# Substitutions in a minibinder against a Tsukamurella PE domain-containing protein

The target sequence, from a PE domain-containing protein of Tsukamurella, is: MSDGTLGQIMDEAQAAIADRPNMVMDGNPHEELARALERHAERITEAAKGLREVGRINYLGPTVEGEAATYNIRLGAVEHEQSLRSTYLAQATEARALAESIRATGRRILRTEGVSADEIDRLIRQ

The starting design, a minibinder of 91 residues, is: ESLEESLERGRERGRERLREAAREAGVEVTPEDEEEVAEFAEAAEFARRAYEKALKSKDKELRELFKNAYEAIKEPLKTAIEVNVFKASKR

This is the structural model for those sequences.
């Protein structure tokens, strides 16, 4: 059947984003979404690097209040297991895992819709 | 609406969400902060459109997988807004 919903999604997405140079395009919308997740994970990881030094130095004064605030800033930004940085890194890990799942599912659906093994291999390698 | 138009609208909504969060926190954000958030927002809009198309599929596993991808990209956008307000407050 030539009108599978995933096939329609692939065709429309391919045509609609082919002229966006900021987005990686290939002939496989599953691969495009997986690459988007991986690029997103890289973006997240890079943003997390910007948090490494937050709260390392006390700029709030040598008082008990200033030292306590700096400590809480460091915990919330970096060191706590639910800190902003830890949250980012967990999100990057999840995005990468989903990218792998999307690629595997995309191959299954393309085979189900009758796309040849050669064409699937070509689309995925792009 | 074209994908390009949708993605740009998503970027601008992301910038506005950052501006609103910054205003509420009493901090000022830079165009560079806005661009970082806009990049996350663009990715979220791409994933939203992919999920919207997947909703028409009879394959429940496909629908759920694209939903999970959209959520996995959307949550970091919320975090990116929080991070950029926080960094602005430390400048």
């Amino acid at each position: 059947m030539s009108d599978g919903t995933l096939g329609q999604i692939m065709d429309e997405a391919q045509a609609a984003i082919a002229d966006r140079p900021n987005m990686v395009m290939d002939g496989n919308p599953h691969e495009e979404l997986a690459r988007a997740l991986e690029r997103h994970a890289e973006r997240i990881t890079e943003a997390a690097k910007g948090l490494r030094e937050v709260g390392r130095i006390n700029y709030l004064g040598p008082t008990v209040e200033g030292e306590a605030a700096t400590y809480n800033i460091r915990l919330g930004a970096v060191e706590h297991e639910q800190s902003l940085r830890s949250t980012y890194l967990a999100q990057a890990t999840e995005a990468r895992a989903l990218a792998e799942s999307i690629r595997a599912t995309g191959r299954r659906i393309l085979r189900t819709e009758g796309v040849s093994a050669d064409e699937i291999d070509r689309l995925i390698r792009q | 609406e074209s994908l390009e138009e949708s993605l740009e609208r998503g970027r601008e909504r992301g910038r506005e969400r950052l501006r609103e969060a910054a205003r509420e926190a009493g901090v000022e954000v830079t165009p560079e902060d806005e661009e970082e958030v806009a990049e996350f927002a663009e990715a979220a809009e791409f994933a939203r459109r992919a999920y919207e198309k997947a909703l028409k599929s009879k394959d429940k596993e496909l629908r759920e997988l694209f939903k999970n991808a959209y959520e996995a990209i959307k949550e970091p956008l919320k975090t990116a807004i929080e991070v950029n307000v926080f960094k602005a407050s430390k400048r």

The site is mostly helical. The target offers nonpolar side chains, including Leu33, Leu37, Ile44, Leu51, Leu84 and Leu98, interspersed with His30, His40, Tyr88 and Gln91 and the charged Arg43 and Arg108. The binder lays its third helix along this surface, with its second helix alongside.

All structures and binding changes described here are computed, and none is measured. Each variant adds one substitution to the running best and is compared with it.

## F40E

With F40E introduced, predicted affinity falls sharply. Binder Phe40, in the second helix, rests against target His40, Arg43 and Ile44, whereas the glutamate variant cannot be placed reliably. Any attraction to Arg43 probably fails to repay the cost of exchanging a broad nonpolar ring for a partly buried charge.

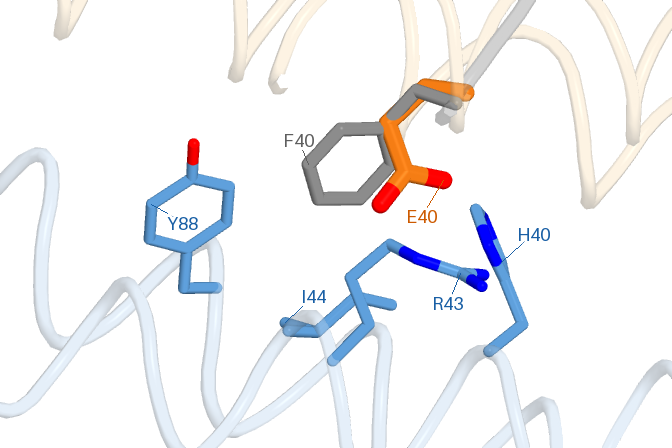
F40E is laid onto the earlier pose, with the old side chain gray, the new one orange, and target His40, Arg43, Ile44 and Tyr88 blue. Here and below, any dashes link polar atoms that lie close in one sampled model; the text counts only contacts that most of the models share.

## T79V

The computed outcome of T79V is a much less stable complex. Thr79, in the binder's third helix, touches target Tyr88 and hydrogen bonds to Gln91. Valine has a similar shape but no hydroxyl, which suggests that the hydrogen bond matters, although the variant yields no dependable structure to confirm this.

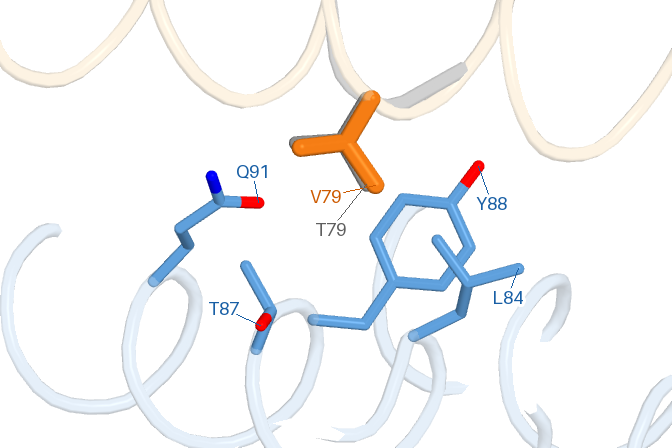
T79V is laid onto the earlier pose beside target Leu84, Thr87, Tyr88 and Gln91.

## F40Q

The effect of F40Q is strongly unfavorable for predicted binding, and the binder's placement is again uncertain. Because glutamine is neutral, charge alone cannot account for both results at this position. The likelier common cause is removal of the ring from target His40, Arg43 and Ile44.

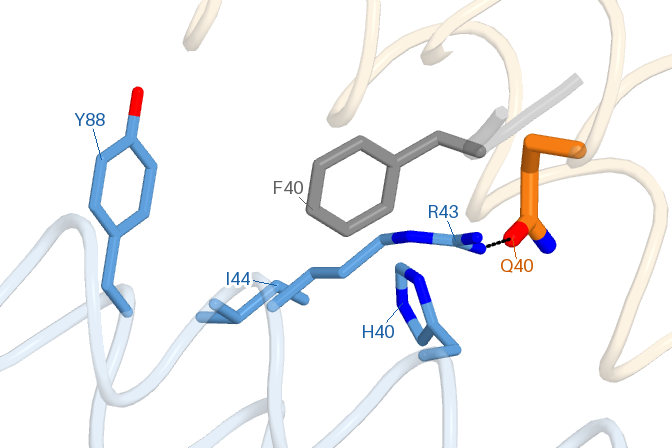
F40Q is shown with target His40, Arg43, Ile44 and Tyr88.

## N68R

The main point about N68R is that it strengthens the modeled interaction. Both side chains meet target Leu98 from the third helix, and the binder shifts. Arginine's longer aliphatic stem may cover the leucine better, though no new partner explains the gain. N68R is carried forward.

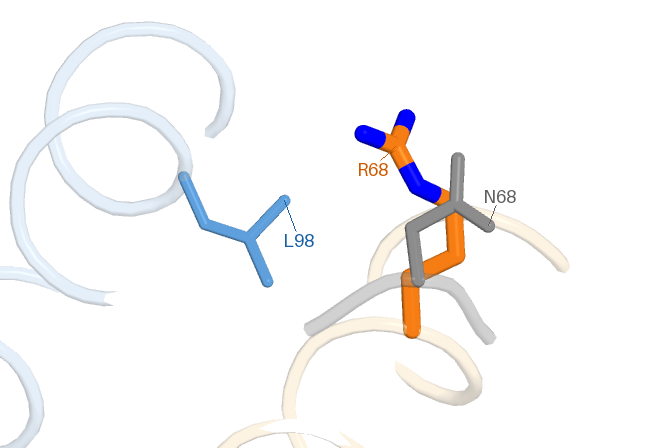
N68R is shown beside target Leu98.

## I73N

The I73N variant is predicted to engage the target about as strongly as the running best. Binder Ile73, in the third helix, contacts target Leu37 and His40, with a backbone hydrogen bond to the latter. Asparagine still touches and hydrogen bonds to His40 but gives up Leu37. Elsewhere, binder Glu61 reaches target Thr105 while binder Leu62 leaves target His30. These changes may cancel, and Ile73 stays.

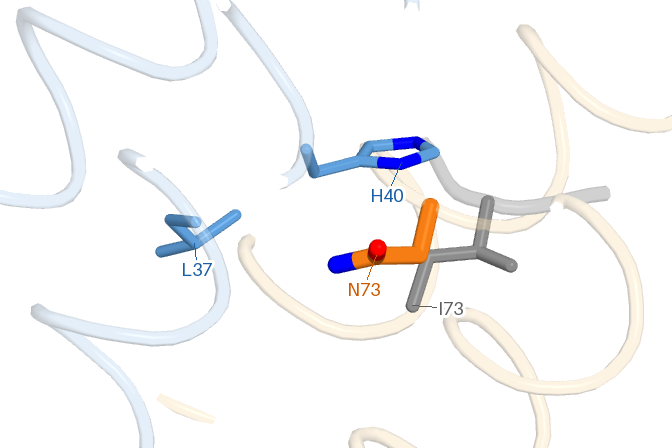
I73N is shown with target Leu37 and His40.

## E1M

When E1M is modeled, the complex is destabilized. Neither residue makes steady target contact from the binder's N-terminal loop. The pose moves and binder Glu42 gains a salt bridge to target Arg20, so the contacts do not explain the loss. Glu1 is kept.

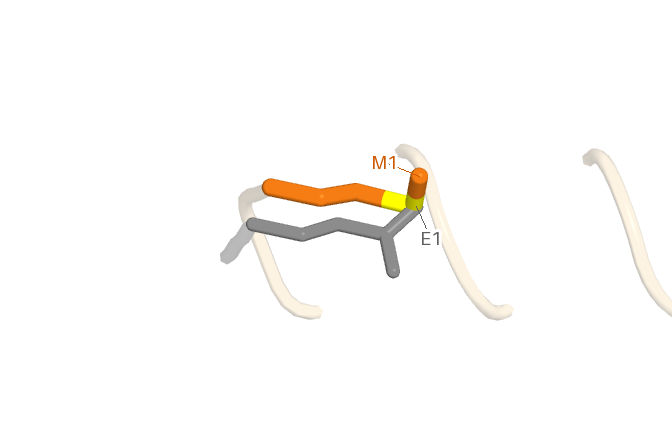
E1M is shown with no target residue near enough to draw.

## F86L

With F86L introduced, predicted affinity holds roughly steady. Phe86, late in the binder's third helix, lies against target Val54, Ala77 and Leu84. Leucine only grazes these and the target's Ile73, and binder Lys87 loses target Leu51. Close packing here appears dispensable, but the substitution offers no advantage and is not adopted.

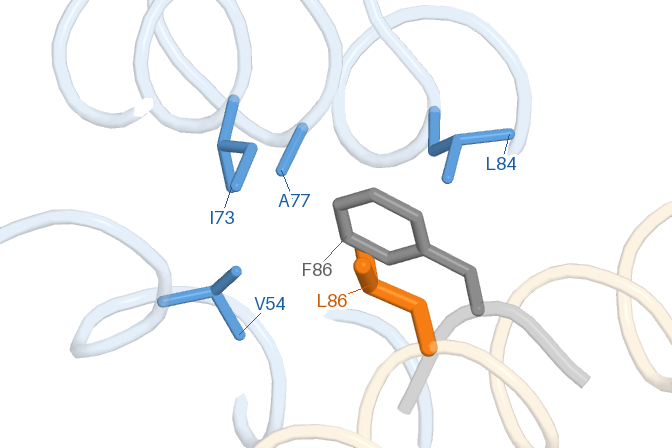
F86L is shown with target Val54, Ile73, Ala77 and Leu84.

## F40Y

The predicted outcome of F40Y is a less stable complex. In the running best, binder Phe40 reaches target Tyr88 as well as His40, Arg43 and Ile44; tyrosine shifts the pose and keeps all but Tyr88. The penalty is milder than with glutamate or glutamine, consistent with a site that favors a ring but accommodates an added hydroxyl poorly.

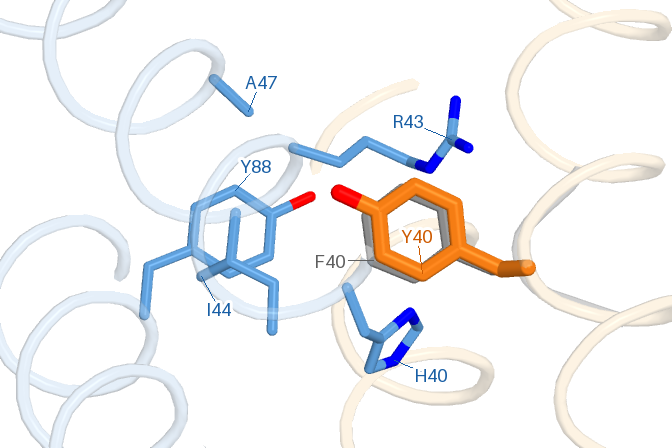
F40Y is shown with target His40, Arg43, Ile44, Ala47 and Tyr88.

## A69Y

A69Y has an unfavorable effect on computed binding. Ala69, in the binder's third helix, sits against target Leu33, and tyrosine extends to Leu98 as well. However, the binder moves, and its Glu39 loses the salt bridge to target Arg43, while its Phe46 and Leu62 leave target Ala36 and His30, respectively. The bulky ring plausibly props the surfaces apart.

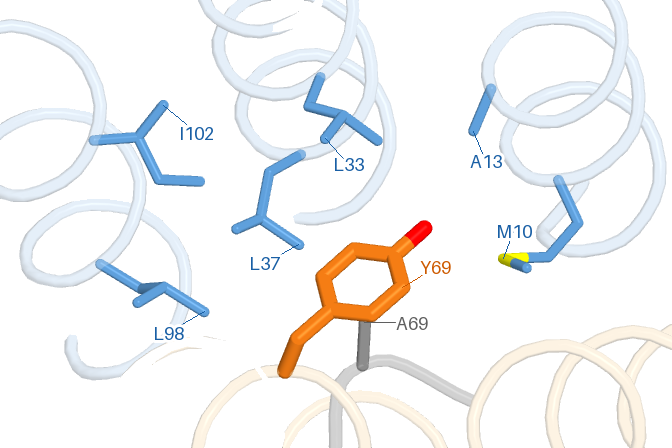
A69Y is shown with nearby target residues, including Leu33, Leu37, Leu98 and Ile102.

## E39Q

What matters about E39Q is that it leaves the predicted interaction essentially unchanged. Glu39, in the binder's second helix, both touches target Arg43 and forms a salt bridge with it. Glutamine keeps only the packing, and binder Lys87 slips off target Leu51. The salt bridge seems to contribute little, perhaps because water competes for both charges. Glu39 remains.

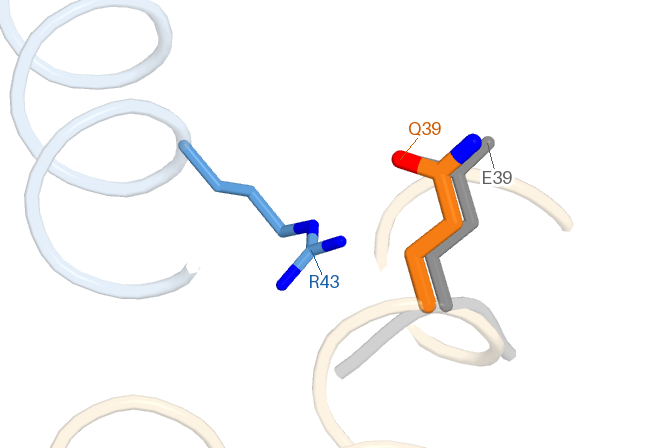
E39Q is shown beside target Arg43.

## I73F

The I73F variant is predicted to engage the target more strongly than the running best. Phenylalanine retains target Leu37 and His40 and adds Ala36, although this position no longer makes its backbone hydrogen bond. The ring probably covers more of the target helix, where the small alanine leaves room. I73F joins N68R in the running best.

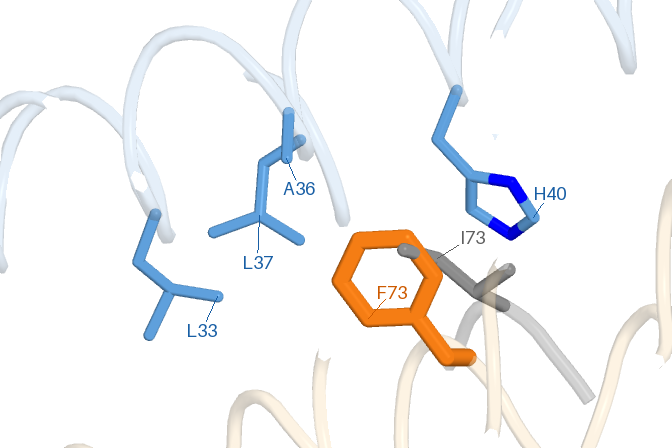
I73F is shown with target Leu33, Ala36, Leu37 and His40.

## A80V

When A80V is modeled, the stability of the complex is largely unaffected. Ala80, in the binder's third helix, only brushes target Tyr88, whereas valine settles against it. Binder Glu82 also gains target Leu84, but binder Phe40 loses target Ala47. Packing seems to be redistributed without net benefit, and alanine is retained.

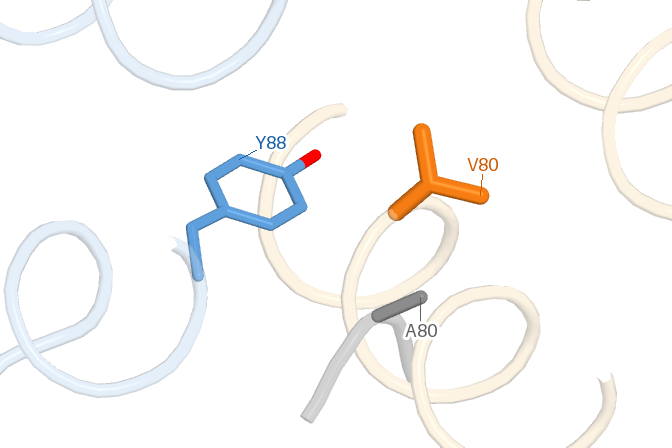
A80V is shown beside target Tyr88.

## V83L

With V83L introduced, expected affinity drops steeply. Val83, in the binder's third helix, nestles among target Leu51, Leu84 and Tyr88, and no trustworthy arrangement emerges with leucine. Since both side chains are hydrophobic, the problem is probably size or shape.

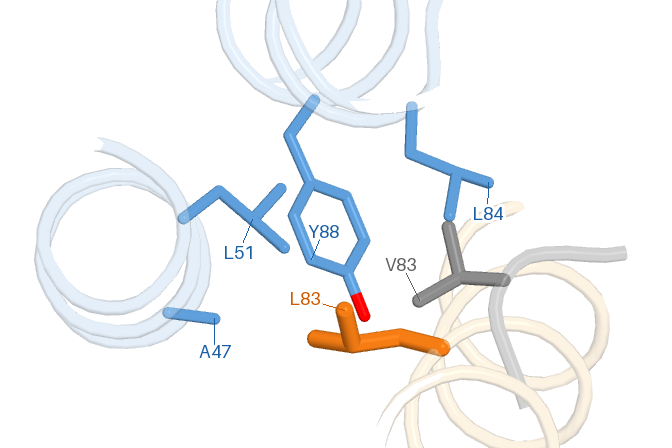
V83L is shown with target Ala47, Leu51, Leu84 and Tyr88.

## F73W

The modeled outcome of F73W is a destabilized complex. Tryptophan preserves phenylalanine's contacts with target Ala36, Leu37 and His40, adds Leu33 and hydrogen bonds to His40. These additions do not account for a loss; the larger ring may force a less favorable fit as the binder shifts. Phe73 stays.

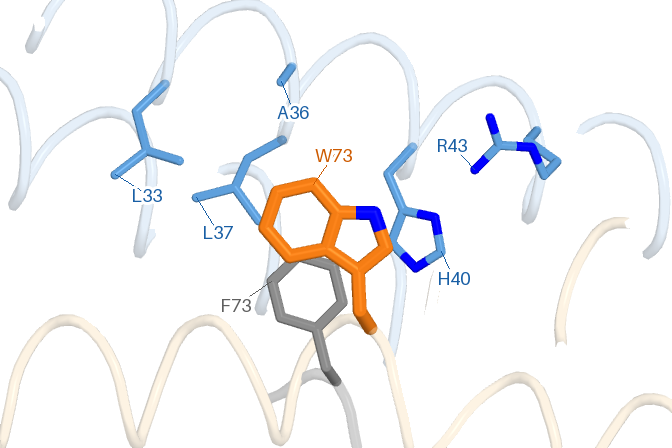
F73W is shown with target Leu33, Ala36, Leu37, His40 and Arg43.

## V83I

The effect of V83I on predicted binding is highly unfavorable. Isoleucine meets target Leu51, Leu84 and Tyr88 as valine does, but the pose changes and binder Leu62 separates from target His30. Isoleucine shares valine's beta branching, so this result and that of V83L together suggest too little room for an extra carbon.

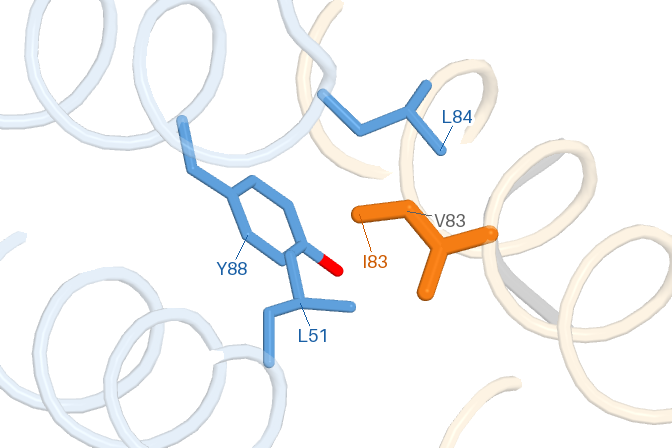
V83I is shown with target Leu51, Leu84 and Tyr88.

## L62T

The main point about L62T is that it greatly strengthens the computed interaction. Leu62, near the start of the binder's third helix, leans on target His30; threonine keeps that contact and adds a hydrogen bond. As the binder resettles, its Asp59 gains target Ile109 and its Phe40 loses target Ala47. A compact polar partner probably suits the histidine better. L62T is carried forward.

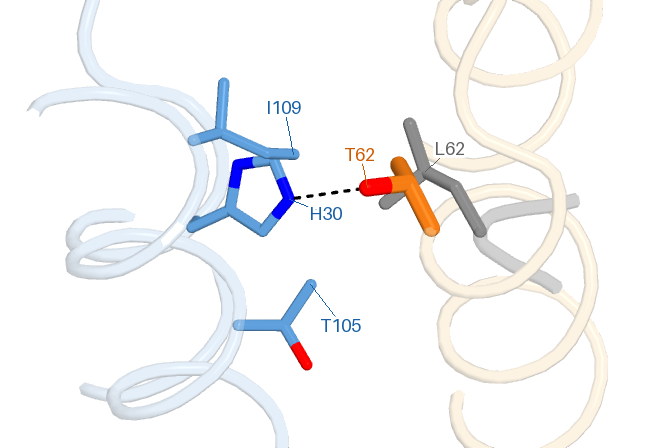
L62T is shown with the old binder laid onto the new pose, near target His30, Thr105 and Ile109.

## F86N

The F86N variant is expected to engage the target about as strongly as the running best. Binder Phe86 now lies against target His80, Glu81 and Leu84, which asparagine scarcely reaches, and binder Lys87 again loses target Leu51. As with F86L, the ring appears to add little. The running best is unchanged.

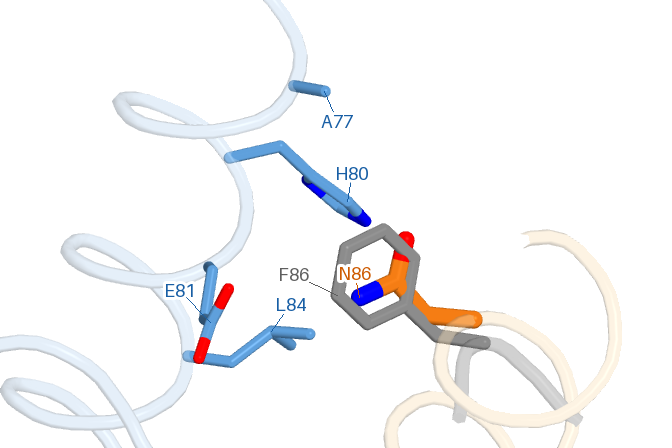
F86N is shown with target Ala77, His80, Glu81 and Leu84.

## L62T, N68R and I73F together

The best design overall carries L62T, N68R and I73F. Its predicted binding is far better than that of the starting design, and its interface is modeled with confidence.

Its sequence is: ESLEESLERGRERGRERLREAAREAGVEVTPEDEEEVAEFAEAAEFARRAYEKALKSKDKETRELFKRAYEAFKEPLKTAIEVNVFKASKR

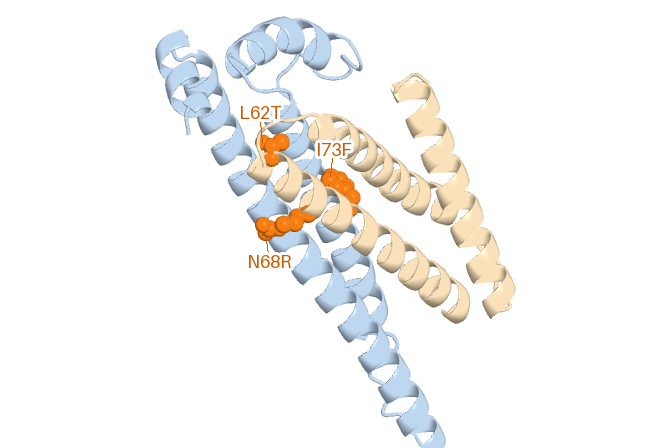
The final complex is shown with the target pale blue, the binder pale orange and the substituted side chains as orange spheres.

The predictions favor a binder whose third helix matches the target closely in shape, supported by Phe40 from the second helix. That position prefers an unsubstituted ring against target His40, Arg43, Ile44 and Tyr88; tyrosine is worse, and glutamate and glutamine are far worse. Binder position 83 favors valine over leucine or isoleucine among target Leu51, Leu84 and Tyr88, and binder position 69 favors alanine over a bulky tyrosine. At binder position 73, phenylalanine across target Ala36, Leu37 and His40 does better than the smaller residues tried and the larger tryptophan.

The favored polar contacts come from threonines, with binder Thr62 hydrogen bonding to target His30 and binder Thr79 to target Gln91. Arginine is preferred to asparagine at binder position 68, beside target Leu98. Binder positions 39, 80 and 86 tolerate the substitutions tried, whereas methionine at position 1 is disfavored for unclear reasons. Above all, the predictions argue against removing the ring at 40, removing the hydroxyl at 79, or enlarging 69 and 83, even when the larger side chain keeps or adds contacts.